Side-chain swaps in an antibody Fv against ClpS

The starting design is an antibody Fv whose heavy chain (HC) and light chain (LC) sit against a largely helical patch of the ATP-dependent Clp protease adapter protein ClpS from Actinomycetota.

Target: MTTPVEQEWTQADAVGAELGAEDKPWQTLVWNDPVNLMGYVTYVFQKLFGYSKDQATKLMLDVHHKGRAIVSSGSKDKVEGDVAKLHAAGLWATMQRSS

Starting design: VH: EVQLVESGGGLVQPGGSLRLSCAASGFTIRNYFMNWVRQAPGKGLEWVGEIIGTKPGGTTHYAESVKGRFTISRDDSKNSLYLQMNSLKTEDTAVYYCAREALDFEDDWNDEYGFDPWGQGTTVTVSS VL: DIVMTQTPLSLSVTPGQPASISCKSSQSLGKDDSHTLFNWVLQKPGQSPQRLIYEVSKRSSGVPDRFSGSGSGTDFTLKISRVEAEDVGVYYCMQNLGLATFGQGTKLEIK

Numbering is sequential along each chain, and binder residues always carry HC or LC. Every statement about binding comes from scoring a predicted interface, so structures and outcomes alike are computed, not measured.

HC Phe33, HC Glu101 and LC Asn96 gather around target Tyr43 and Lys47. CDR-H2 reaches target Val35, Leu37, Ala89 and Gly90, while CDR-H3 extends to target Lys53. Each variant is made from and compared with the template, the best design so far.

1. What follows from HC Lys55 to Met, HC Tyr113 to Gln and LC Gly98 to Gln? Prediction: The variant scores below the template. Its pose is uncertain, but methionine cannot replace lysine's hydrogen bond to the target Gly90 backbone, and glutamine lacks the ring HC Tyr113 lays against target Tyr43 and Gln46.

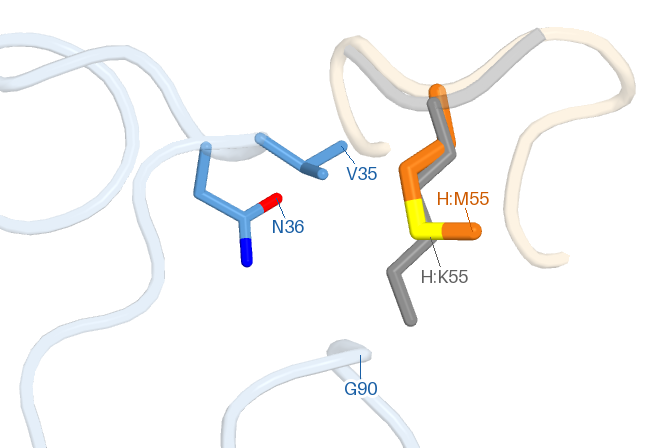
HC Lys55 to Met, overlaid on the template's pose near target Val35, Asn36 and Gly90, with the old side chain gray, the new orange and target residues blue. Throughout, dashed lines are the polar contacts of just the one model drawn; the description keeps to bonds found in a majority of the models.

2. How do HC Gly53 to Leu, HC Asp111 to Glu and LC Gly98 to Asp fare? Prediction: They are expected to reduce affinity. The glycines lie beside target Tyr40 and Lys47 respectively, so added side chains may crowd the interface, though no reliable pose confirms this.

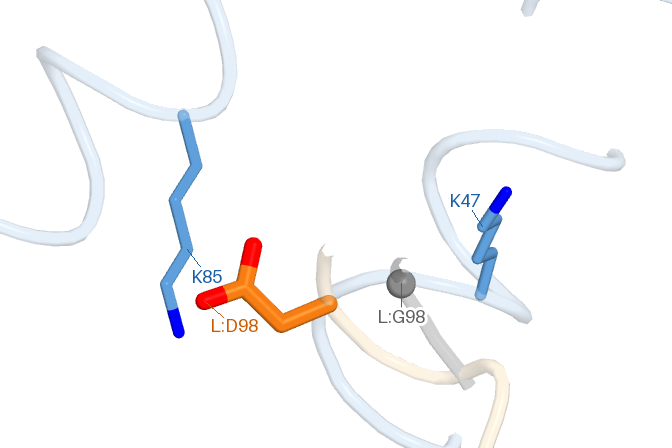
LC Gly98 to Asp, with target Lys47 and Lys85.

3. What about HC Glu101 to Trp, HC Asp111 to Tyr and HC Tyr113 to Asp? Prediction: This variant ranks far worse. It cannot be placed with confidence, but the swaps remove the acids paired with target Lys47 and Lys53 and a ring touching target Tyr43, plausibly costing both charge pairing and packing.

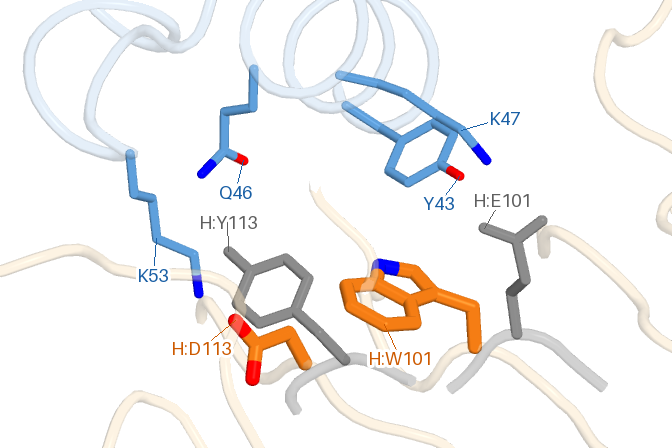
HC Glu101 to Trp and HC Tyr113 to Asp, with target Tyr43, Gln46, Lys47 and Lys53.

4. What does HC Asn31 to Val do in CDR-H1? Prediction: Computed affinity is lower. The asparagine only grazes target Leu37 and the valine's placement is unresolved, so the contacts do not explain the drop.

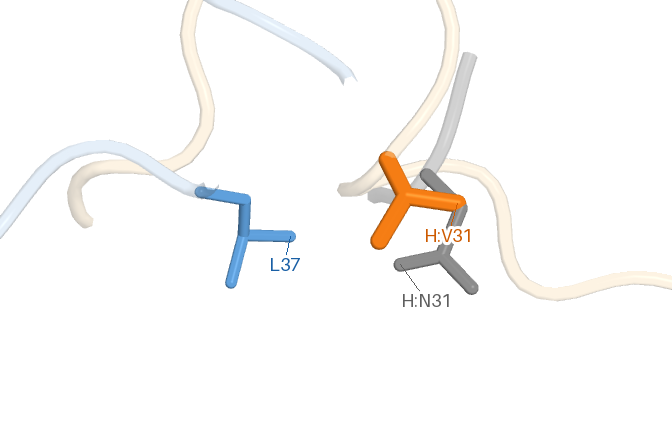
HC Asn31 to Val, overlaid on the template's pose beside target Leu37.

5. Where does a variant with HC Ile52 to Arg, HC Asn110 to Asp and LC Asn96 to Tyr rank? Prediction: It ranks worse. With no dependable pose, possible causes include a charge where isoleucine meets target Ala89, and a bulky ring where LC Asn96 hydrogen-bonds to target Tyr43.

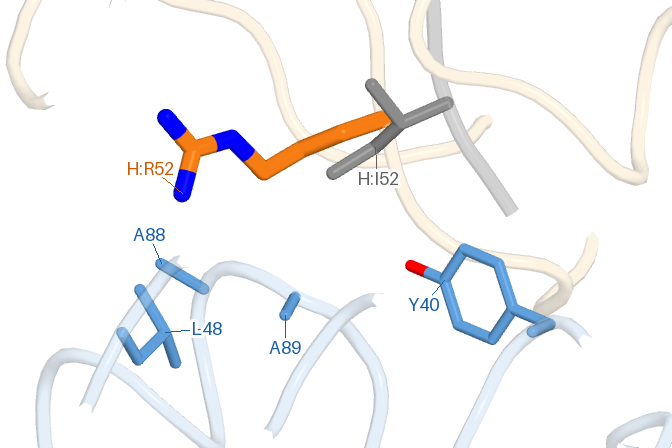
HC Ile52 to Arg, with target Tyr40, Leu48, Ala88 and Ala89.

6. What comes of HC Lys55 to Glu, HC Phe105 to Pro and LC Asn96 to Glu? Prediction: They are predicted to diminish binding sharply. In the template, the phenylalanine covers target Gly39, Tyr40 and Tyr43. Proline offers less surface and may bend CDR-H3, but the new geometry is unknown and the other swaps also alter hydrogen-bonding residues.

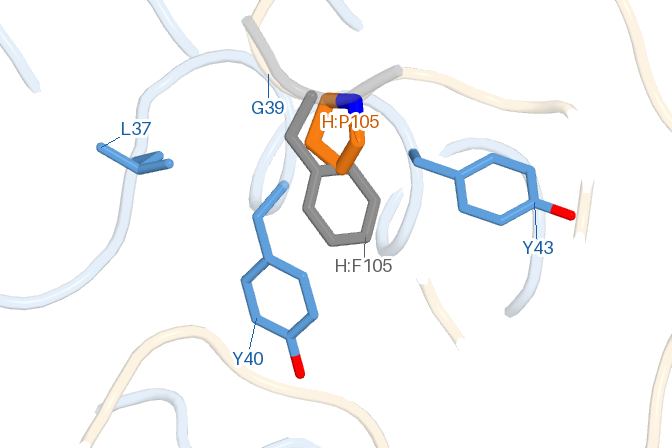
HC Phe105 to Pro, overlaid on the template's pose near target Leu37, Gly39, Tyr40 and Tyr43.

7. How does HC Asp111 to Gln compare? Prediction: It scores about level with the template and is not kept. The salt bridge to target Lys53 fades to a glancing contact, and the binder shifts, losing other hydrogen bonds. That charge pair appears dispensable.

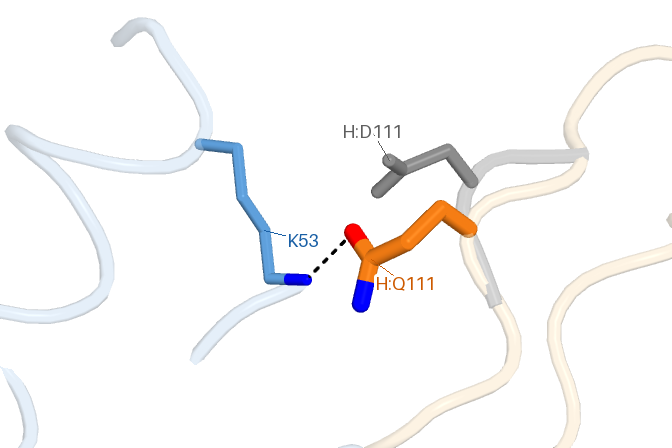
HC Asp111 to Gln, with target Lys53.

8. What does HC Leu103 to Tyr do in CDR-H3? Prediction: The variant ranks far better and becomes the template. Leucine rests on target Tyr43, whereas tyrosine keeps that contact and also reaches target Lys53. The larger aromatic side chain probably covers this helical surface more fully.

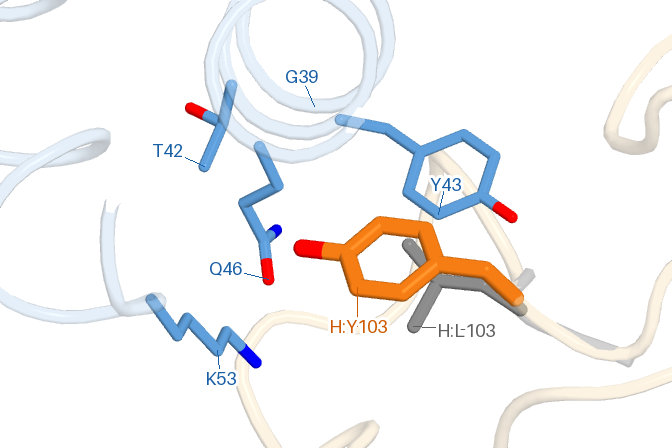
HC Leu103 to Tyr, with the old binder overlaid on the new pose, near target Gly39, Tyr43 and Lys53.

9. What follows from HC Thr54 to Ile in CDR-H2? Prediction: The swap is expected to reduce affinity. Its contact moves from target Leu37 to Tyr40 as the binder shifts. HC Glu50 gains a salt bridge to target Lys47, but HC His61 loses its hydrogen bond and packing with target Ala88, perhaps the greater cost.

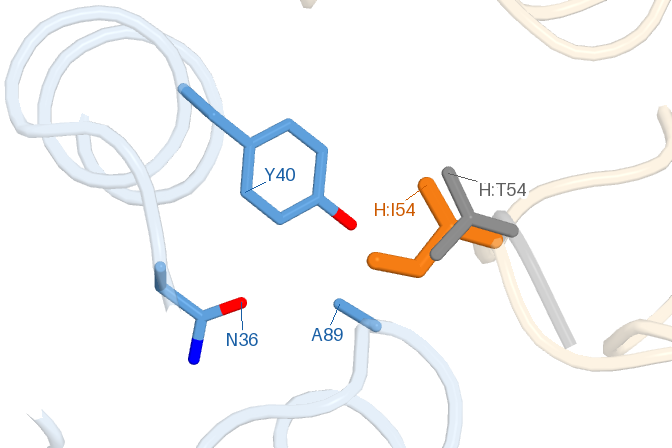
HC Thr54 to Ile, with the old binder overlaid on the new pose, near target Asn36, Tyr40 and Ala89.

10. How do HC Glu50 to Arg, HC Ile52 to Leu and HC Gly53 to Glu fare? Prediction: The variant scores far below the template. Arginine brings positive charge close to target Lys47, leucine gives up target Ala89, and the new glutamate presses on target Tyr40. Repulsion and lost packing may both contribute.

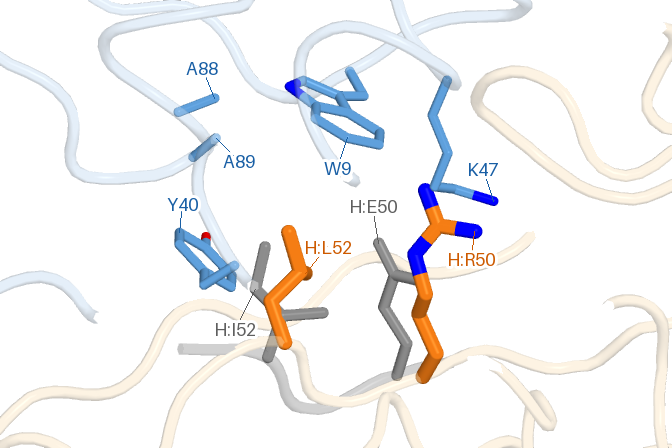
HC Ile52 to Leu and HC Glu50 to Arg, with target Trp9, Tyr40, Lys47 and Ala89.

11. What about HC Lys55 to Tyr, LC His35 to Asn and LC Leu37 to Phe? Prediction: Modelled affinity is higher, and all three enter the template. In a shifted pose, the tyrosine lies on target Gly90 instead of Val35. The phenylalanine spans target Tyr43, Gln46 and Lys47, where leucine meets only the last. The asparagine drops histidine's contacts with target Gln46, Tyr51 and Ser52. Broader aromatic packing may outweigh that loss, though this variant cannot apportion credit.

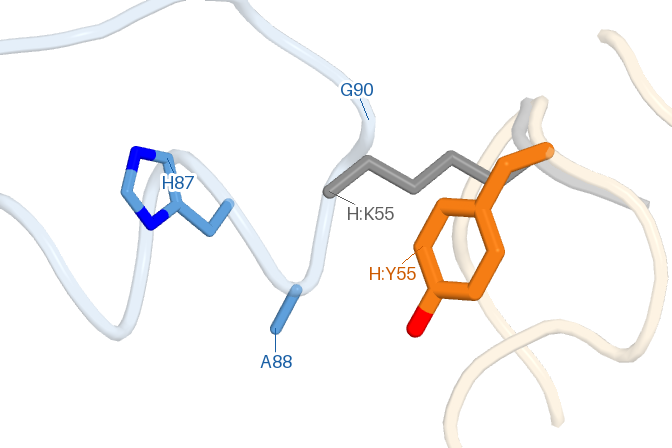
HC Lys55 to Tyr, with the old binder overlaid on the new pose, near target His87, Ala88 and Gly90.

12. How does HC Phe33 to Val compare? Prediction: It ranks worse. The CDR-H1 ring touches target Tyr40, Tyr43, Val44 and Lys47, while valine retains only target Tyr43 and the binder moves. Valine seems too short to fill this space.

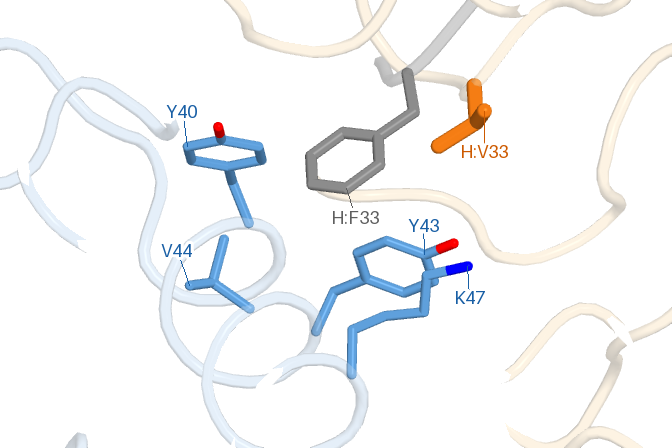
HC Phe33 to Val, with target Tyr40, Tyr43, Val44 and Lys47.

13. What comes of LC Leu97 to Trp in CDR-L3? Prediction: The swap is predicted to boost binding and joins the template. Leucine only brushes target Lys47, whereas the broad indole lies against both it and target Gly50. LC Ser34 also gains a hydrogen bond to the target Gly50 backbone. These gains apparently outweigh losses that include the HC Asp111 salt bridge.

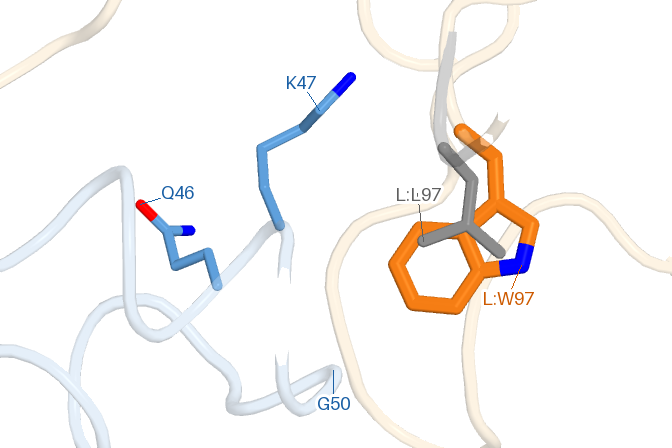
LC Leu97 to Trp, with target Gln46, Lys47 and Gly50.

14. What follows from HC Glu101 to Gln, HC Phe105 to Leu and HC Tyr113 to Ile? Prediction: Computed affinity is much lower. No trustworthy pose emerges, but glutamine cannot keep the salt bridge to target Lys47. Removing the rings may also thin the packing on target Met38, Gly39 and Met60, and on target Tyr43 and Gln46.

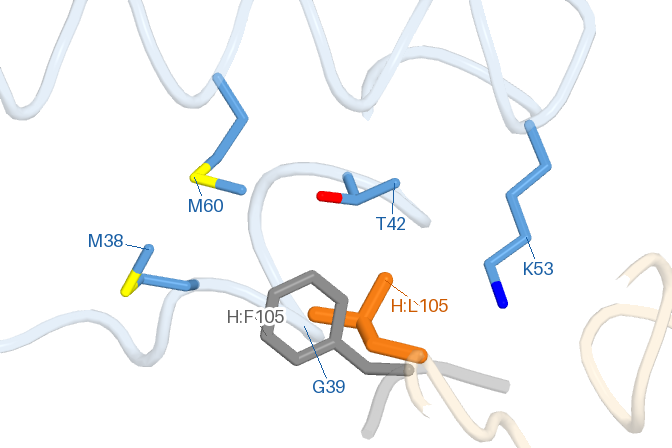
HC Phe105 to Leu, overlaid on the template's pose near target Met38, Gly39 and Met60.

15. Where does a variant with HC Gly53 to Ile, HC Thr54 to Gln and LC Gly98 to Trp rank? Prediction: It ranks far worse. Isoleucine finds target Tyr40 and Ala89, and tryptophan finds target Leu48 and Lys85, but the pose changes and threonine's hydrogen bond to target Asn36 disappears. Bulk in place of the glycines may push the binder out of position.

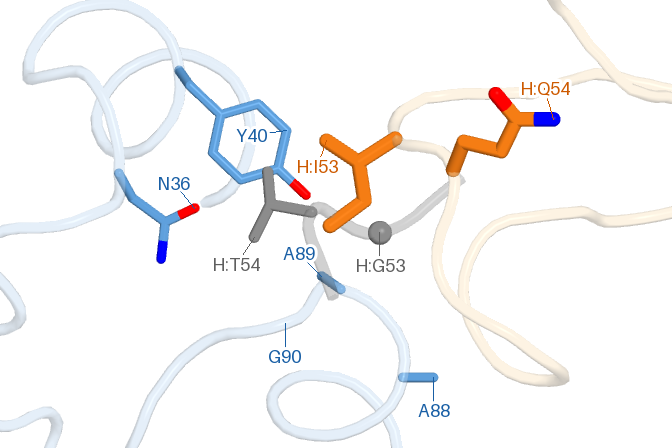
HC Gly53 to Ile and HC Thr54 to Gln, with target Asn36, Tyr40 and Ala89.

16. How do HC Phe33 to Met, LC Phe37 to Leu and LC Trp97 to Leu fare? Prediction: Together they score below the template. Methionine misses target Val44, and both leucines hold only target Lys47. Each swap trades a ring for a side chain with less coverage, so any could contribute.

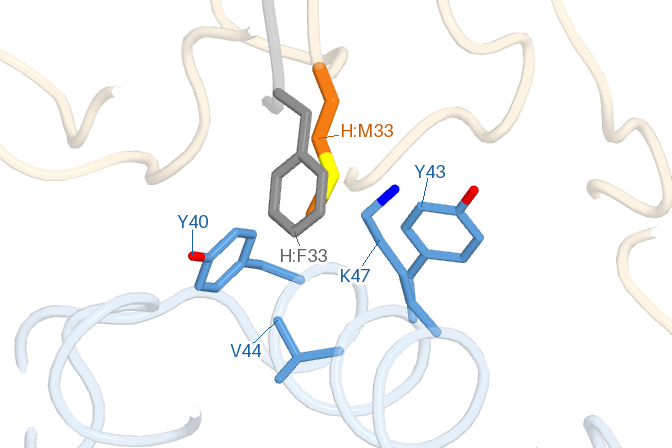
HC Phe33 to Met, with target Tyr40, Tyr43, Val44 and Lys47.

17. What does HC Tyr55 to Lys do? Prediction: This reversal is expected to reduce affinity. Lysine keeps target Gly90 but loses target Ala88, and the LC Ser34 hydrogen bond also goes. The lone swap supports a contribution from the tyrosine of variant 11, probably because a flat ring fits against these small residues.

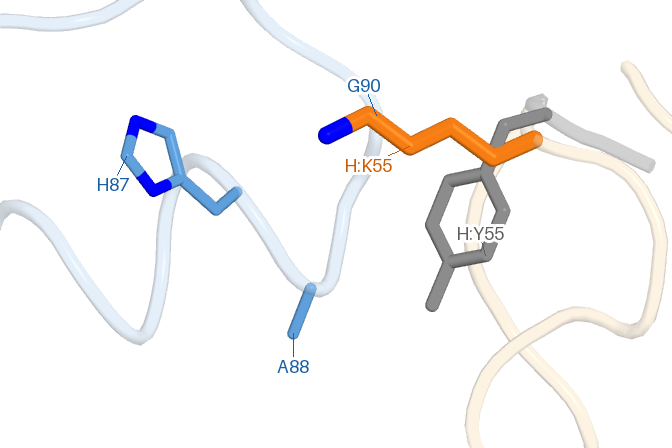
HC Tyr55 to Lys, with target His87, Ala88 and Gly90.

18. What about HC Gly53 to Asn, HC Phe105 to Tyr and LC Phe37 to Val? Prediction: The variant scores far below the template. Asparagine only skims target Tyr40, and as the binder shifts, tyrosine trades target Met38 and Met60 for Leu37 and Tyr40. Valine loses the ring's hold on target Tyr43, Gln46 and Lys47, a plausible cause that is not tested alone.

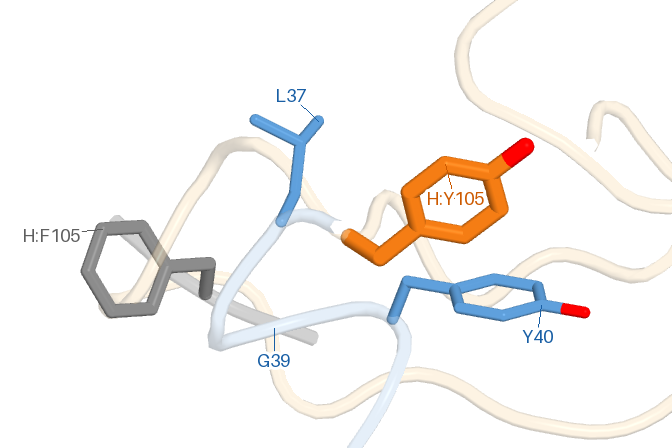
HC Phe105 to Tyr, with the old binder overlaid on the new pose, near target Leu37, Gly39 and Tyr40.

The best design is variant 13, which ranks far better than the start and has a confidently predicted interface. It carries HC Lys55 to Tyr, HC Leu103 to Tyr, LC His35 to Asn, LC Leu37 to Phe and LC Leu97 to Trp.

Final design: VH: EVQLVESGGGLVQPGGSLRLSCAASGFTIRNYFMNWVRQAPGKGLEWVGEIIGTYPGGTTHYAESVKGRFTISRDDSKNSLYLQMNSLKTEDTAVYYCAREAYDFEDDWNDEYGFDPWGQGTTVTVSS VL: DIVMTQTPLSLSVTPGQPASISCKSSQSLGKDDSNTFFNWVLQKPGQSPQRLIYEVSKRSSGVPDRFSGSGSGTDFTLKISRVEAEDVGVYYCMQNWGLATFGQGTKLEIK

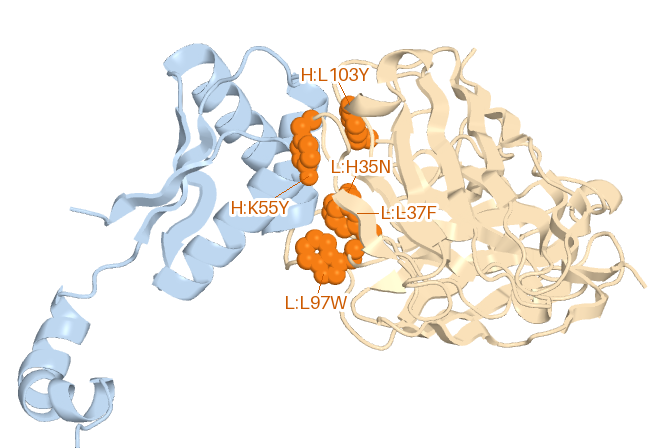
The final complex, with the target pale blue, the binder pale orange and side chains that differ from the start as orange spheres.

The predictions favor aromatic coverage around target Tyr43 and Lys47 and over target Ala88 and Gly90. Single swaps support HC Phe33, HC Tyr55, LC Trp97 and HC Tyr103, which finally rests on target Gly39, Tyr40 and Tyr43. Contacts and combined swaps suggest keeping rings at LC Phe37, HC Phe105 and HC Tyr113 too.

They also favor polar partners among those rings: HC Thr54 by target Asn36 and, on less direct evidence, acidic HC Glu101 facing target Lys47 and LC Asn96 hydrogen-bonding to target Tyr43. The charge on HC Asp111 seems optional. The predictions argue against shrinking the rings or putting branched hydrophobic residues in place of HC Asn31 and HC Thr54, and more tentatively against enlarging HC Gly53 or LC Gly98 or placing positive charge beside target Lys47.